User: The target is a viral ParE-like toxin domain-containing protein.

Target sequence: MKKQVQLINGNFMRLHYKPQKKIIEKATKVANDFVSGTVRPRKLSNGLFQVLDISRTERIVIDKEKQIHLMSHEKYNDFVNQR

Starting nanobody, numbered sequentially along the chain: QVQLQESGGGSVQPGGSLTLSCAASGYTFNNRIMGWFRQAPGKENEGVAAILIAFDLTTYADSVKGRFTISRDNAKDTVYLRMNSLKPEDTAIYYCASGFALGLRRSDFRYWGQGTQVTVSS

Predicted structure:
Amino acid sequence: MKKQVQLINGNFMRLHYKPQKKIIEKATKVANDFVSGTVRPRKLSNGLFQVLDISRTERIVIDKEKQIHLMSHEKYNDFVNQR
Amino acid sequence: QVQLQESGGGSVQPGGSLTLSCAASGYTFNNRIMGWFRQAPGKENEGVAAILIAFDLTTYADSVKGRFTISRDNAKDTVYLRMNSLKPEDTAIYYCASGFALGLRRSDFRYWGQGTQVTVSS
Repeated sequence: MKKQVQLINGNFMRLHYKPQKKIIEKATKVANDFVSGTVRPRKLSNGLFQVLDISRTERIVIDKEKQIHLMSHEKYNDFVNQR
Repeated sequence: QVQLQESGGGSVQPGGSLTLSCAASGYTFNNRIMGWFRQAPGKENEGVAAILIAFDLTTYADSVKGRFTISRDNAKDTVYLRMNSLKPEDTAIYYCASGFALGLRRSDFRYWGQGTQVTVSS
């Protein structure tokens, strides 16, 4: 499998691109907040994904298997359009 | 379970250099965020440098930028802190740590080594 970073409580975030330092710093904190239950993602209308916004363009996506992904704008659009 | 063992501490004169090593054991080294922290006598523990191993993304305390370099060797599951232009105020016990968010906050780091002493004096 591609690159990932370990989060709290035995969770991982899959990294779909090399993020800028500021993005990964925020994303690891937000992902840990999601894992601990202190932040709620928004649900997409298709019911398949939940999303946490990191920046205007970068997002954390939680899929229906509860896997956690950090995606750039381009990777996010590709992911949603091909599923 | 993550196990961390520091080495490379010692005494040097001001202006000198040392390299610290931190051997990590565990299958998930590439998934880790690793860091170096230090505690000087009478001072609080402070973050020095951290690295997200997967992409070699690094961050540093302002007090050490340009003098210290964090790096890794994935073949040896080892993180290094190369310290140049050492000053007496760098005297501290240095700890290797592993955590879950990239940054220099102690609360984001769960696993800790036992520390290695660095002394900078004439």

All structures and outcomes here are computed, and none is measured. What does L52I+A54P do to the nanobody?

Model: It is predicted to diminish binding sharply. In the starting CDR2, L52 rests against the target's V5 and I24, while A54 touches target K3 and makes a backbone hydrogen bond to it. The mutant has no reliable placement. Proline lacks an amide hydrogen and restricts the backbone, which may disturb that bond, but either mutation could be responsible.

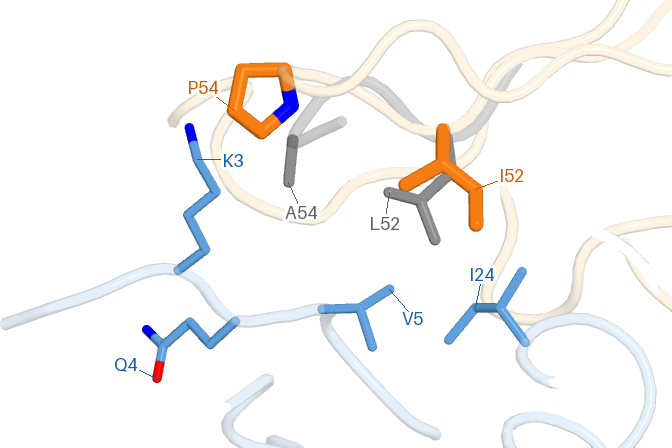
L52I+A54P overlaid on the earlier pose near target K3, V5 and I24, with old side chains gray, new ones orange and target residues blue. Each close-up shows one of several predicted models, with close polar atoms joined by dashes; only those that persist from model to model count as bonds in the text.

User: What about F100L, in CDR3?

Model: Expect it to hurt a great deal. F100 lies across the target's Q6, L7 and I8, with a backbone hydrogen bond to its N32. Leucine keeps all of this except the Q6 contact, and the nanobody's R105 also loses touch with target K29. A flat ring may cover this strand better than a branched chain.

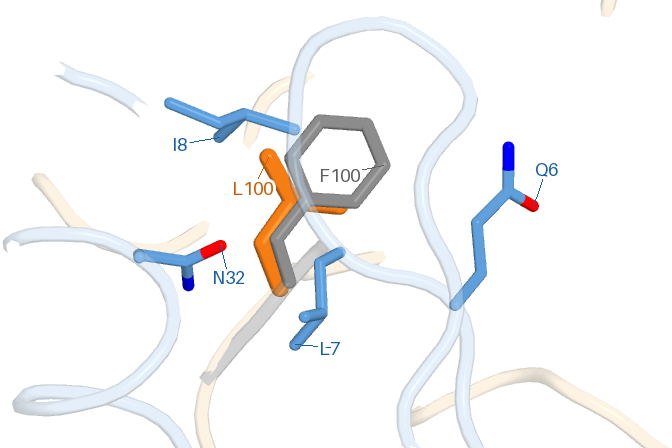
F100L beside target Q6, L7, I8 and N32.

User: And A101R, next door?

Model: A large drop in binding is predicted. A101 only grazes T28, K29 and N32 on a target helix, and with arginine the complex cannot be modelled convincingly. A long, positive side chain beside the target's lysine is plausibly a poor match.

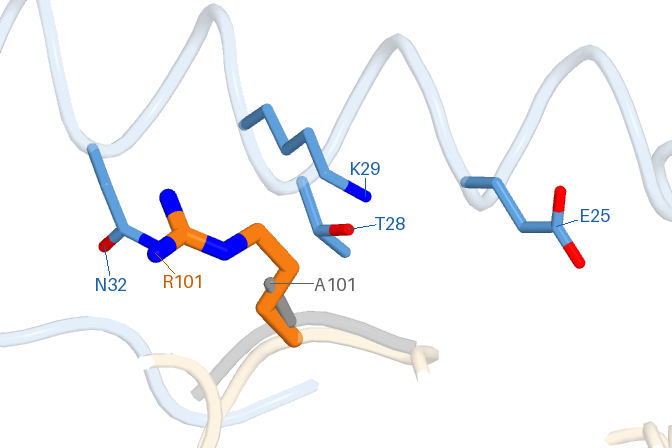
A101R overlaid on the earlier pose near target T28, K29 and N32.

User: How does A101I fare?

Model: It is expected to help, and becomes the baseline. Isoleucine settles against target K29, which alanine hardly reached, while the nanobody's R105 gives up its contact with that lysine. Lysine's hydrocarbon stem can partner an uncharged, greasy side chain, which probably explains the gain.

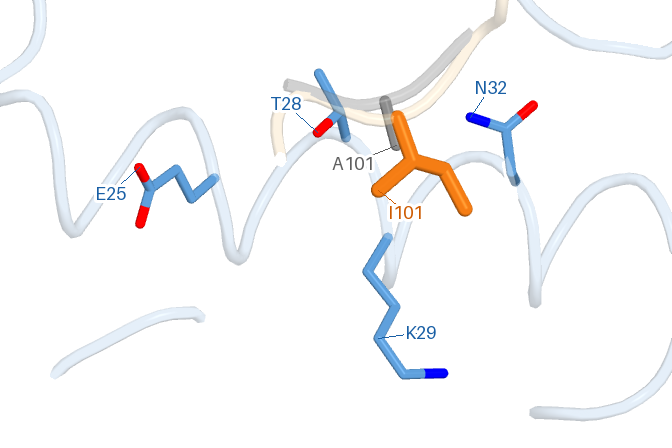
A101I beside target T28, K29 and N32.

User: What happens with F100H on that baseline?

Model: Predicted binding is essentially unchanged, so F100 stays. Histidine preserves the contacts with target Q6, L7, I8 and N32, and adds a hydrogen bond to the backbone of Q6. Its ring seems an adequate substitute, though the extra bond may only repay the cost of burying a polar group.

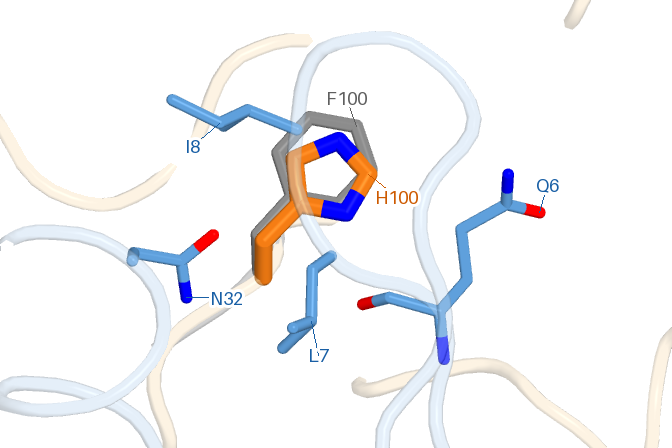
F100H beside target Q6, L7, I8 and N32.

User: What does N31K+I33V do in CDR1?

Model: The pair is expected to hurt badly. N31 contacts the target's Q4 and F12 and pairs backbone to backbone with its Q6, while I33 leans on its V5. No dependable pose remains. Lysine brings positive charge toward a lysine-rich target and valine offers less bulk, but their effects cannot be separated.

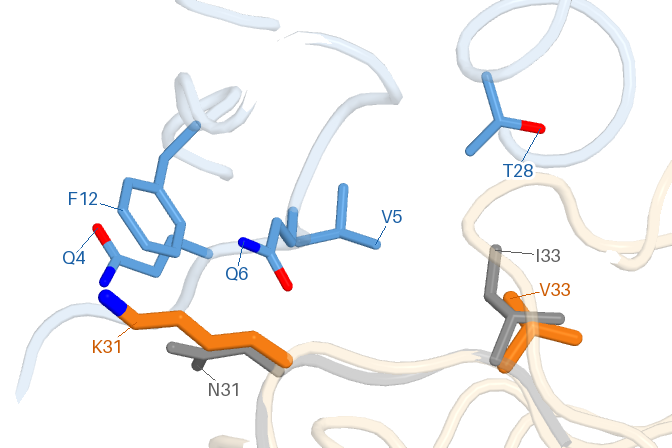
N31K+I33V overlaid on the earlier pose near target Q4, V5, Q6 and F12.

User: And F55E, in CDR2?

Model: This is predicted to diminish binding greatly. F55 nestles among the target's K3, L15, Y17, K18 and P19, and the glutamate design finds no convincing fit. Despite the two lysines, this patch appears to favor broad nonpolar contact over an opposite charge.

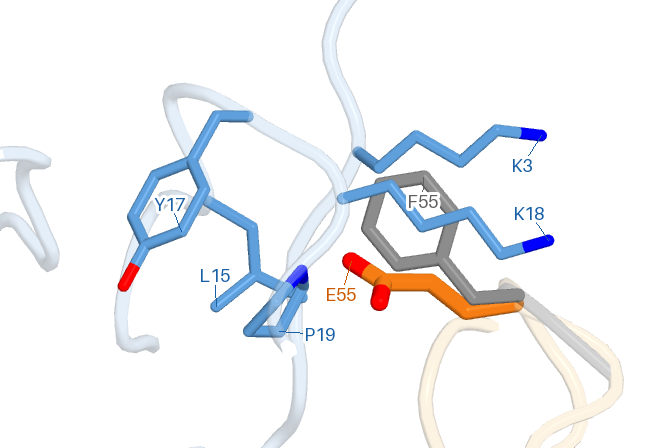
F55E overlaid on the earlier pose near target K3, L15, Y17, K18 and P19.

User: What about F55L?

Model: It too is expected to hurt severely. Leucine is hydrophobic, yet the model cannot place this design with confidence either. Spanning the patch from target K3 to P19 probably takes the size and flat face of phenylalanine.

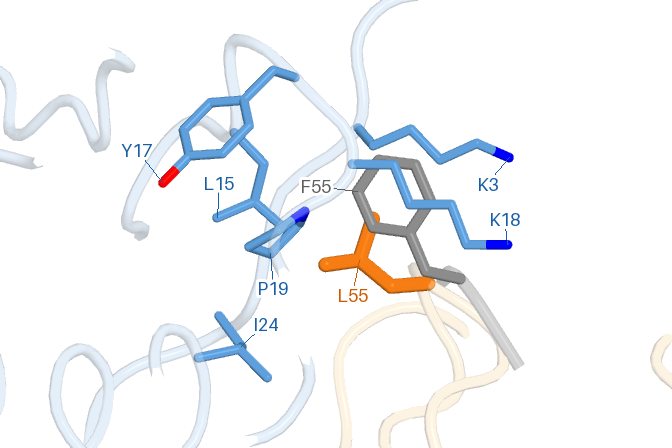
F55L overlaid on the earlier pose near target L15, Y17, K18 and P19.

User: How does F100L behave with I101 in place?

Model: Again the prediction is a steep loss of binding. The baseline's ring covers target Q6, L7 and I8, whereas the leucine design now has no trustworthy pose at all. Together with the histidine result, this suggests that position 100 prefers an aromatic ring.

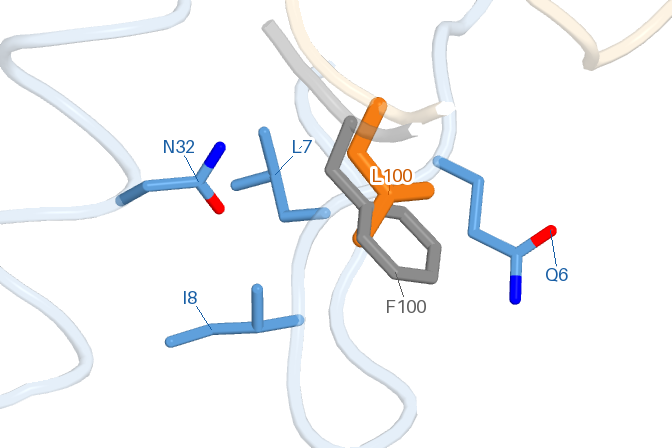
F100L beside target Q6, L7, I8 and N32.

User: What comes of N30S+N31D?

Model: The pair is predicted to boost binding, and both mutations join the baseline. Position 30 just brushes target Q4, before and after. D31 retains asparagine's contacts with target Q4 and F12 and its backbone pairing with Q6, and gains a hydrogen bond to Q4. That bond and the negative charge are plausible contributors, though neither mutation is assessed alone.

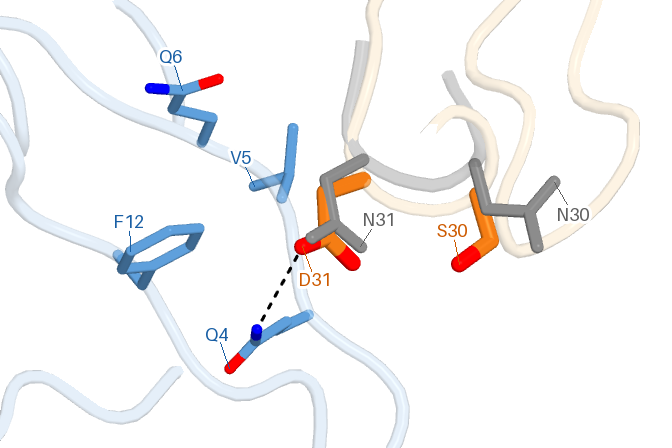
N30S+N31D beside target Q4, V5, Q6 and F12.

User: And D31F+L52F?

Model: A heavy fall in binding is expected. D31 hydrogen-bonds to target Q4 and L52 fits against target V5 and I24, but with two phenylalanines the placement becomes uncertain. The first removes the carboxylate and the second may crowd its site; either could account for the loss.

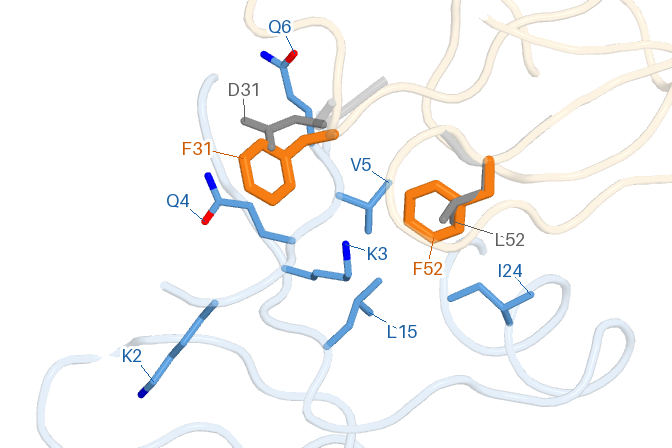
D31F+L52F overlaid on the earlier pose near target Q4, V5, Q6 and I24.

User: What does R105K do, in CDR3?

Model: It is expected to make little difference, and R105 remains. Neither the baseline's arginine nor the lysine holds a lasting contact with the target, and the charge is the same.

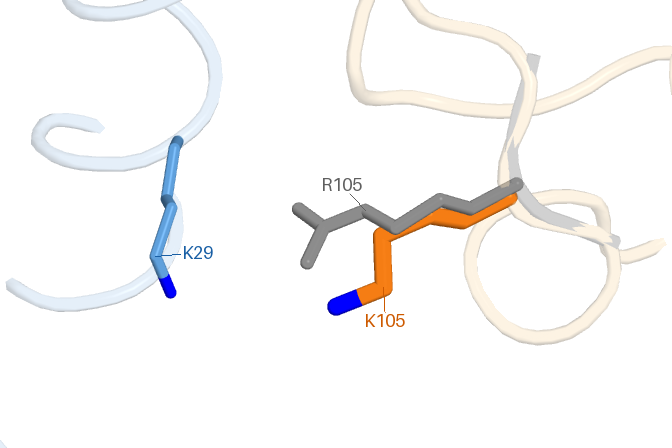
R105K shown with target K29.

User: How about D31I+I33L?

Model: Binding is predicted to diminish markedly, with no credible pose to inspect. Isoleucine cannot make the side-chain hydrogen bond that D31 can offer target Q4, and leucine changes the shape that I33 presents to target V5. Which matters more is unresolved.

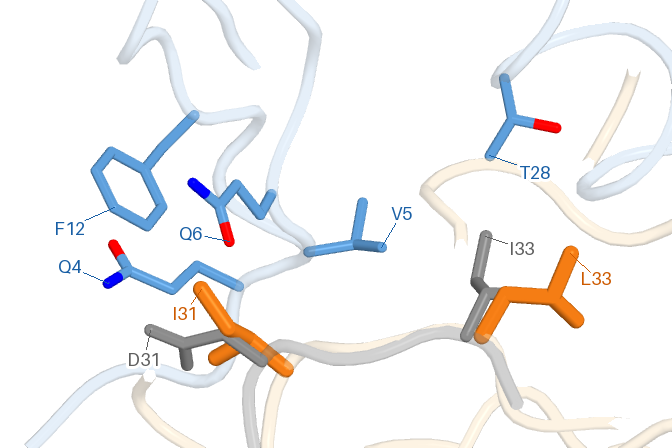
D31I+I33L overlaid on the earlier pose near target Q4, V5, Q6 and F12.

User: What is the effect of L57I, in CDR2?

Model: This mutation is expected to help, so the baseline takes it on. L57 touches the target's K18, P19 and I24; isoleucine keeps all three and also reaches its K21. Branching closer to the backbone seems to fit better where the target's loop meets its helix.

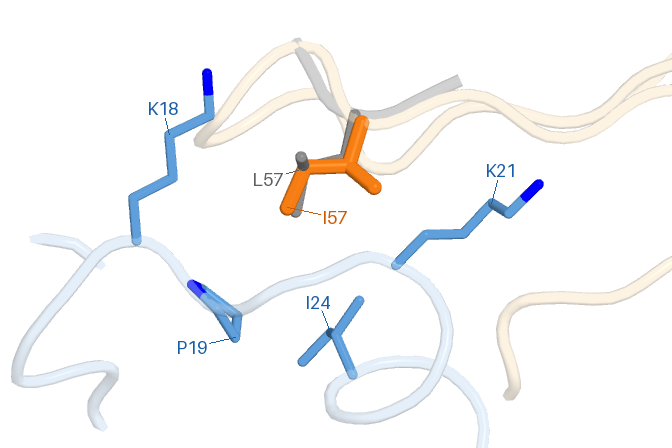
L57I beside target K18, P19, K21 and I24.

User: And D31E?

Model: Predicted binding holds about level, and D31 is kept. Glutamate reproduces the hydrogen bond to target Q4, the contacts with Q4 and F12, and the backbone pairing with Q6. The site apparently accepts an acidic side chain of either length.

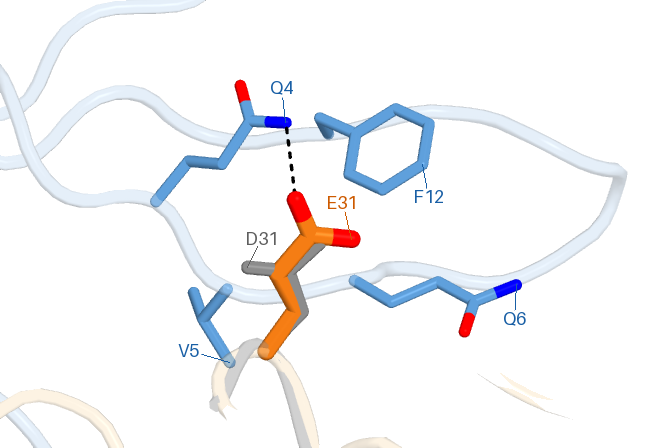
D31E beside target Q4, V5, Q6 and F12.

User: What does Y27W+I33T give in CDR1?

Model: It is expected to hurt. W27 lies against target Q6 just as tyrosine does, but T33 only skims target V5, where isoleucine sits firmly. The smaller, more polar threonine is the likelier cause, although tryptophan may share the blame.

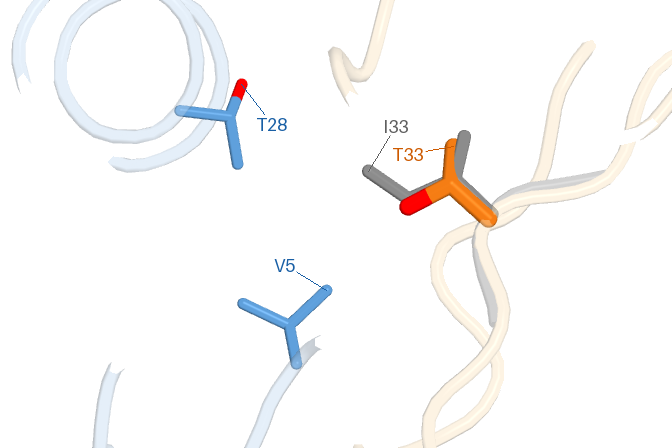
I33T, from Y27W+I33T, shown with target V5 and T28.

User: What about I57P+L102A?

Model: Together they are predicted to diminish binding drastically. I57 contacts target K18, P19, K21 and I24, while L102 in CDR3 rests on target E25 and makes a backbone hydrogen bond to its T28. The mutant cannot be positioned reliably. Proline may distort CDR2 and alanine removes nonpolar surface, so either could be at fault.

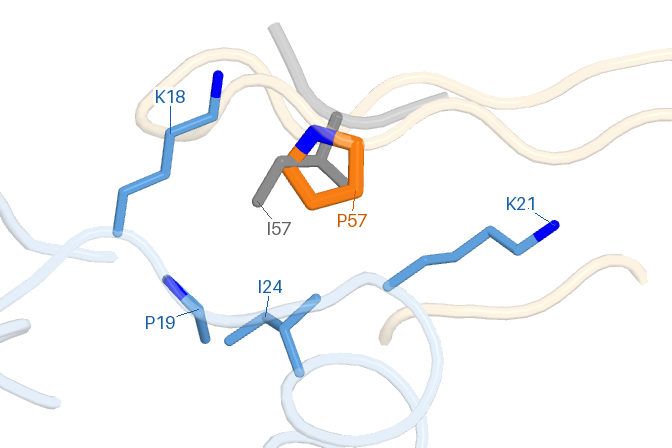
I57P, from I57P+L102A, overlaid on the earlier pose near target K18, P19, K21 and I24.

User: And A54L+F100L?

Model: Expect this to hurt greatly. L54 touches target Q4 and L15 as well as K3, but loses alanine's backbone hydrogen bond to K3, and the nanobody's I33 parts from target V5. L100 retains phenylalanine's partners here, so the contacts do not explain leucine's poor showing at that position. Since F100L alone is predicted to be very damaging, the share of A54L is unclear.

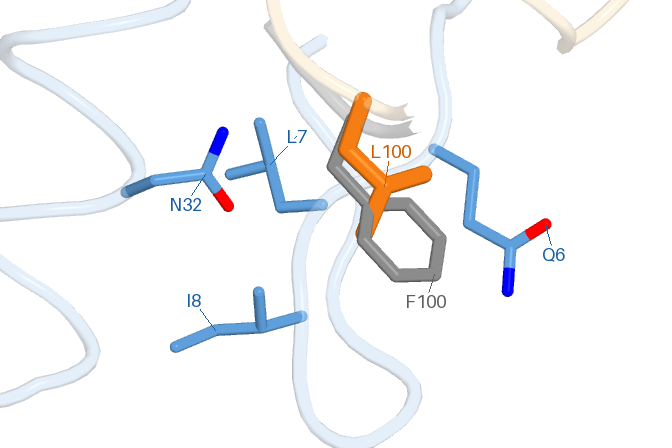
F100L, from A54L+F100L, beside target Q6, L7, I8 and N32.

User: Which design is best overall?

Model: The one carrying N30S+N31D+L57I+A101I, which is predicted to bind far better than the start and has a confidently modelled interface.

Its sequence is: QVQLQESGGGSVQPGGSLTLSCAASGYTFSDRIMGWFRQAPGKENEGVAAILIAFDITTYADSVKGRFTISRDNAKDTVYLRMNSLKPEDTAIYYCASGFILGLRRSDFRYWGQGTQVTVSS

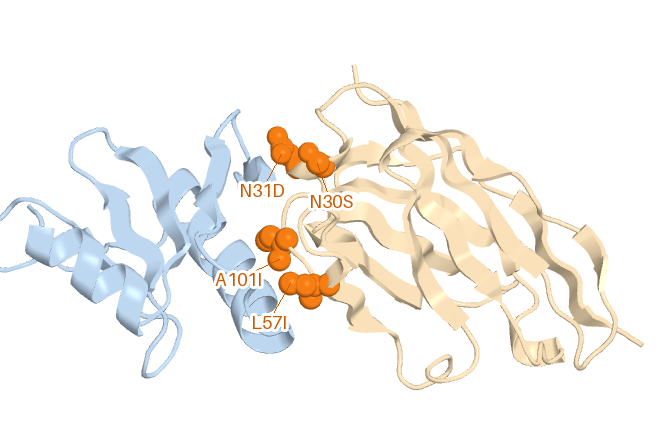
The whole final complex, with the target pale blue, the nanobody pale orange and side chains that differ from the start as orange spheres.

User: What does this target want from a binder?

Model: The predictions favor aromatic rings at two nanobody positions. Phenylalanine at 55 covers the target's K3, L15, Y17, K18 and P19, and phenylalanine or histidine at 100 covers its Q6, L7 and I8.

Along the target's helix, they favor aliphatic side chains: I57 by K21 and I24, and I101, which in the final model meets T28, K29 and N32. The nanobody's L102 and T59 engage target E25, the latter through a hydrogen bond.

At the target's first strand, they favor an acidic residue at 31, accompanied here by S30, that can hydrogen-bond to Q4. The best design also keeps Y27 against target Q6, I33 and L52 against V5, and the small A54 beside K3, along with backbone hydrogen bonds to K3, Q6, T28 and N32.

The predictions argue against leucine at 55 or 100, glutamate at 55 and arginine at 101. Proline at 54 or 57, leucine at 54, lysine or hydrophobic residues at 31, alanine at 102 and replacements at 33 or 52 also look risky, though they appear only in paired mutations.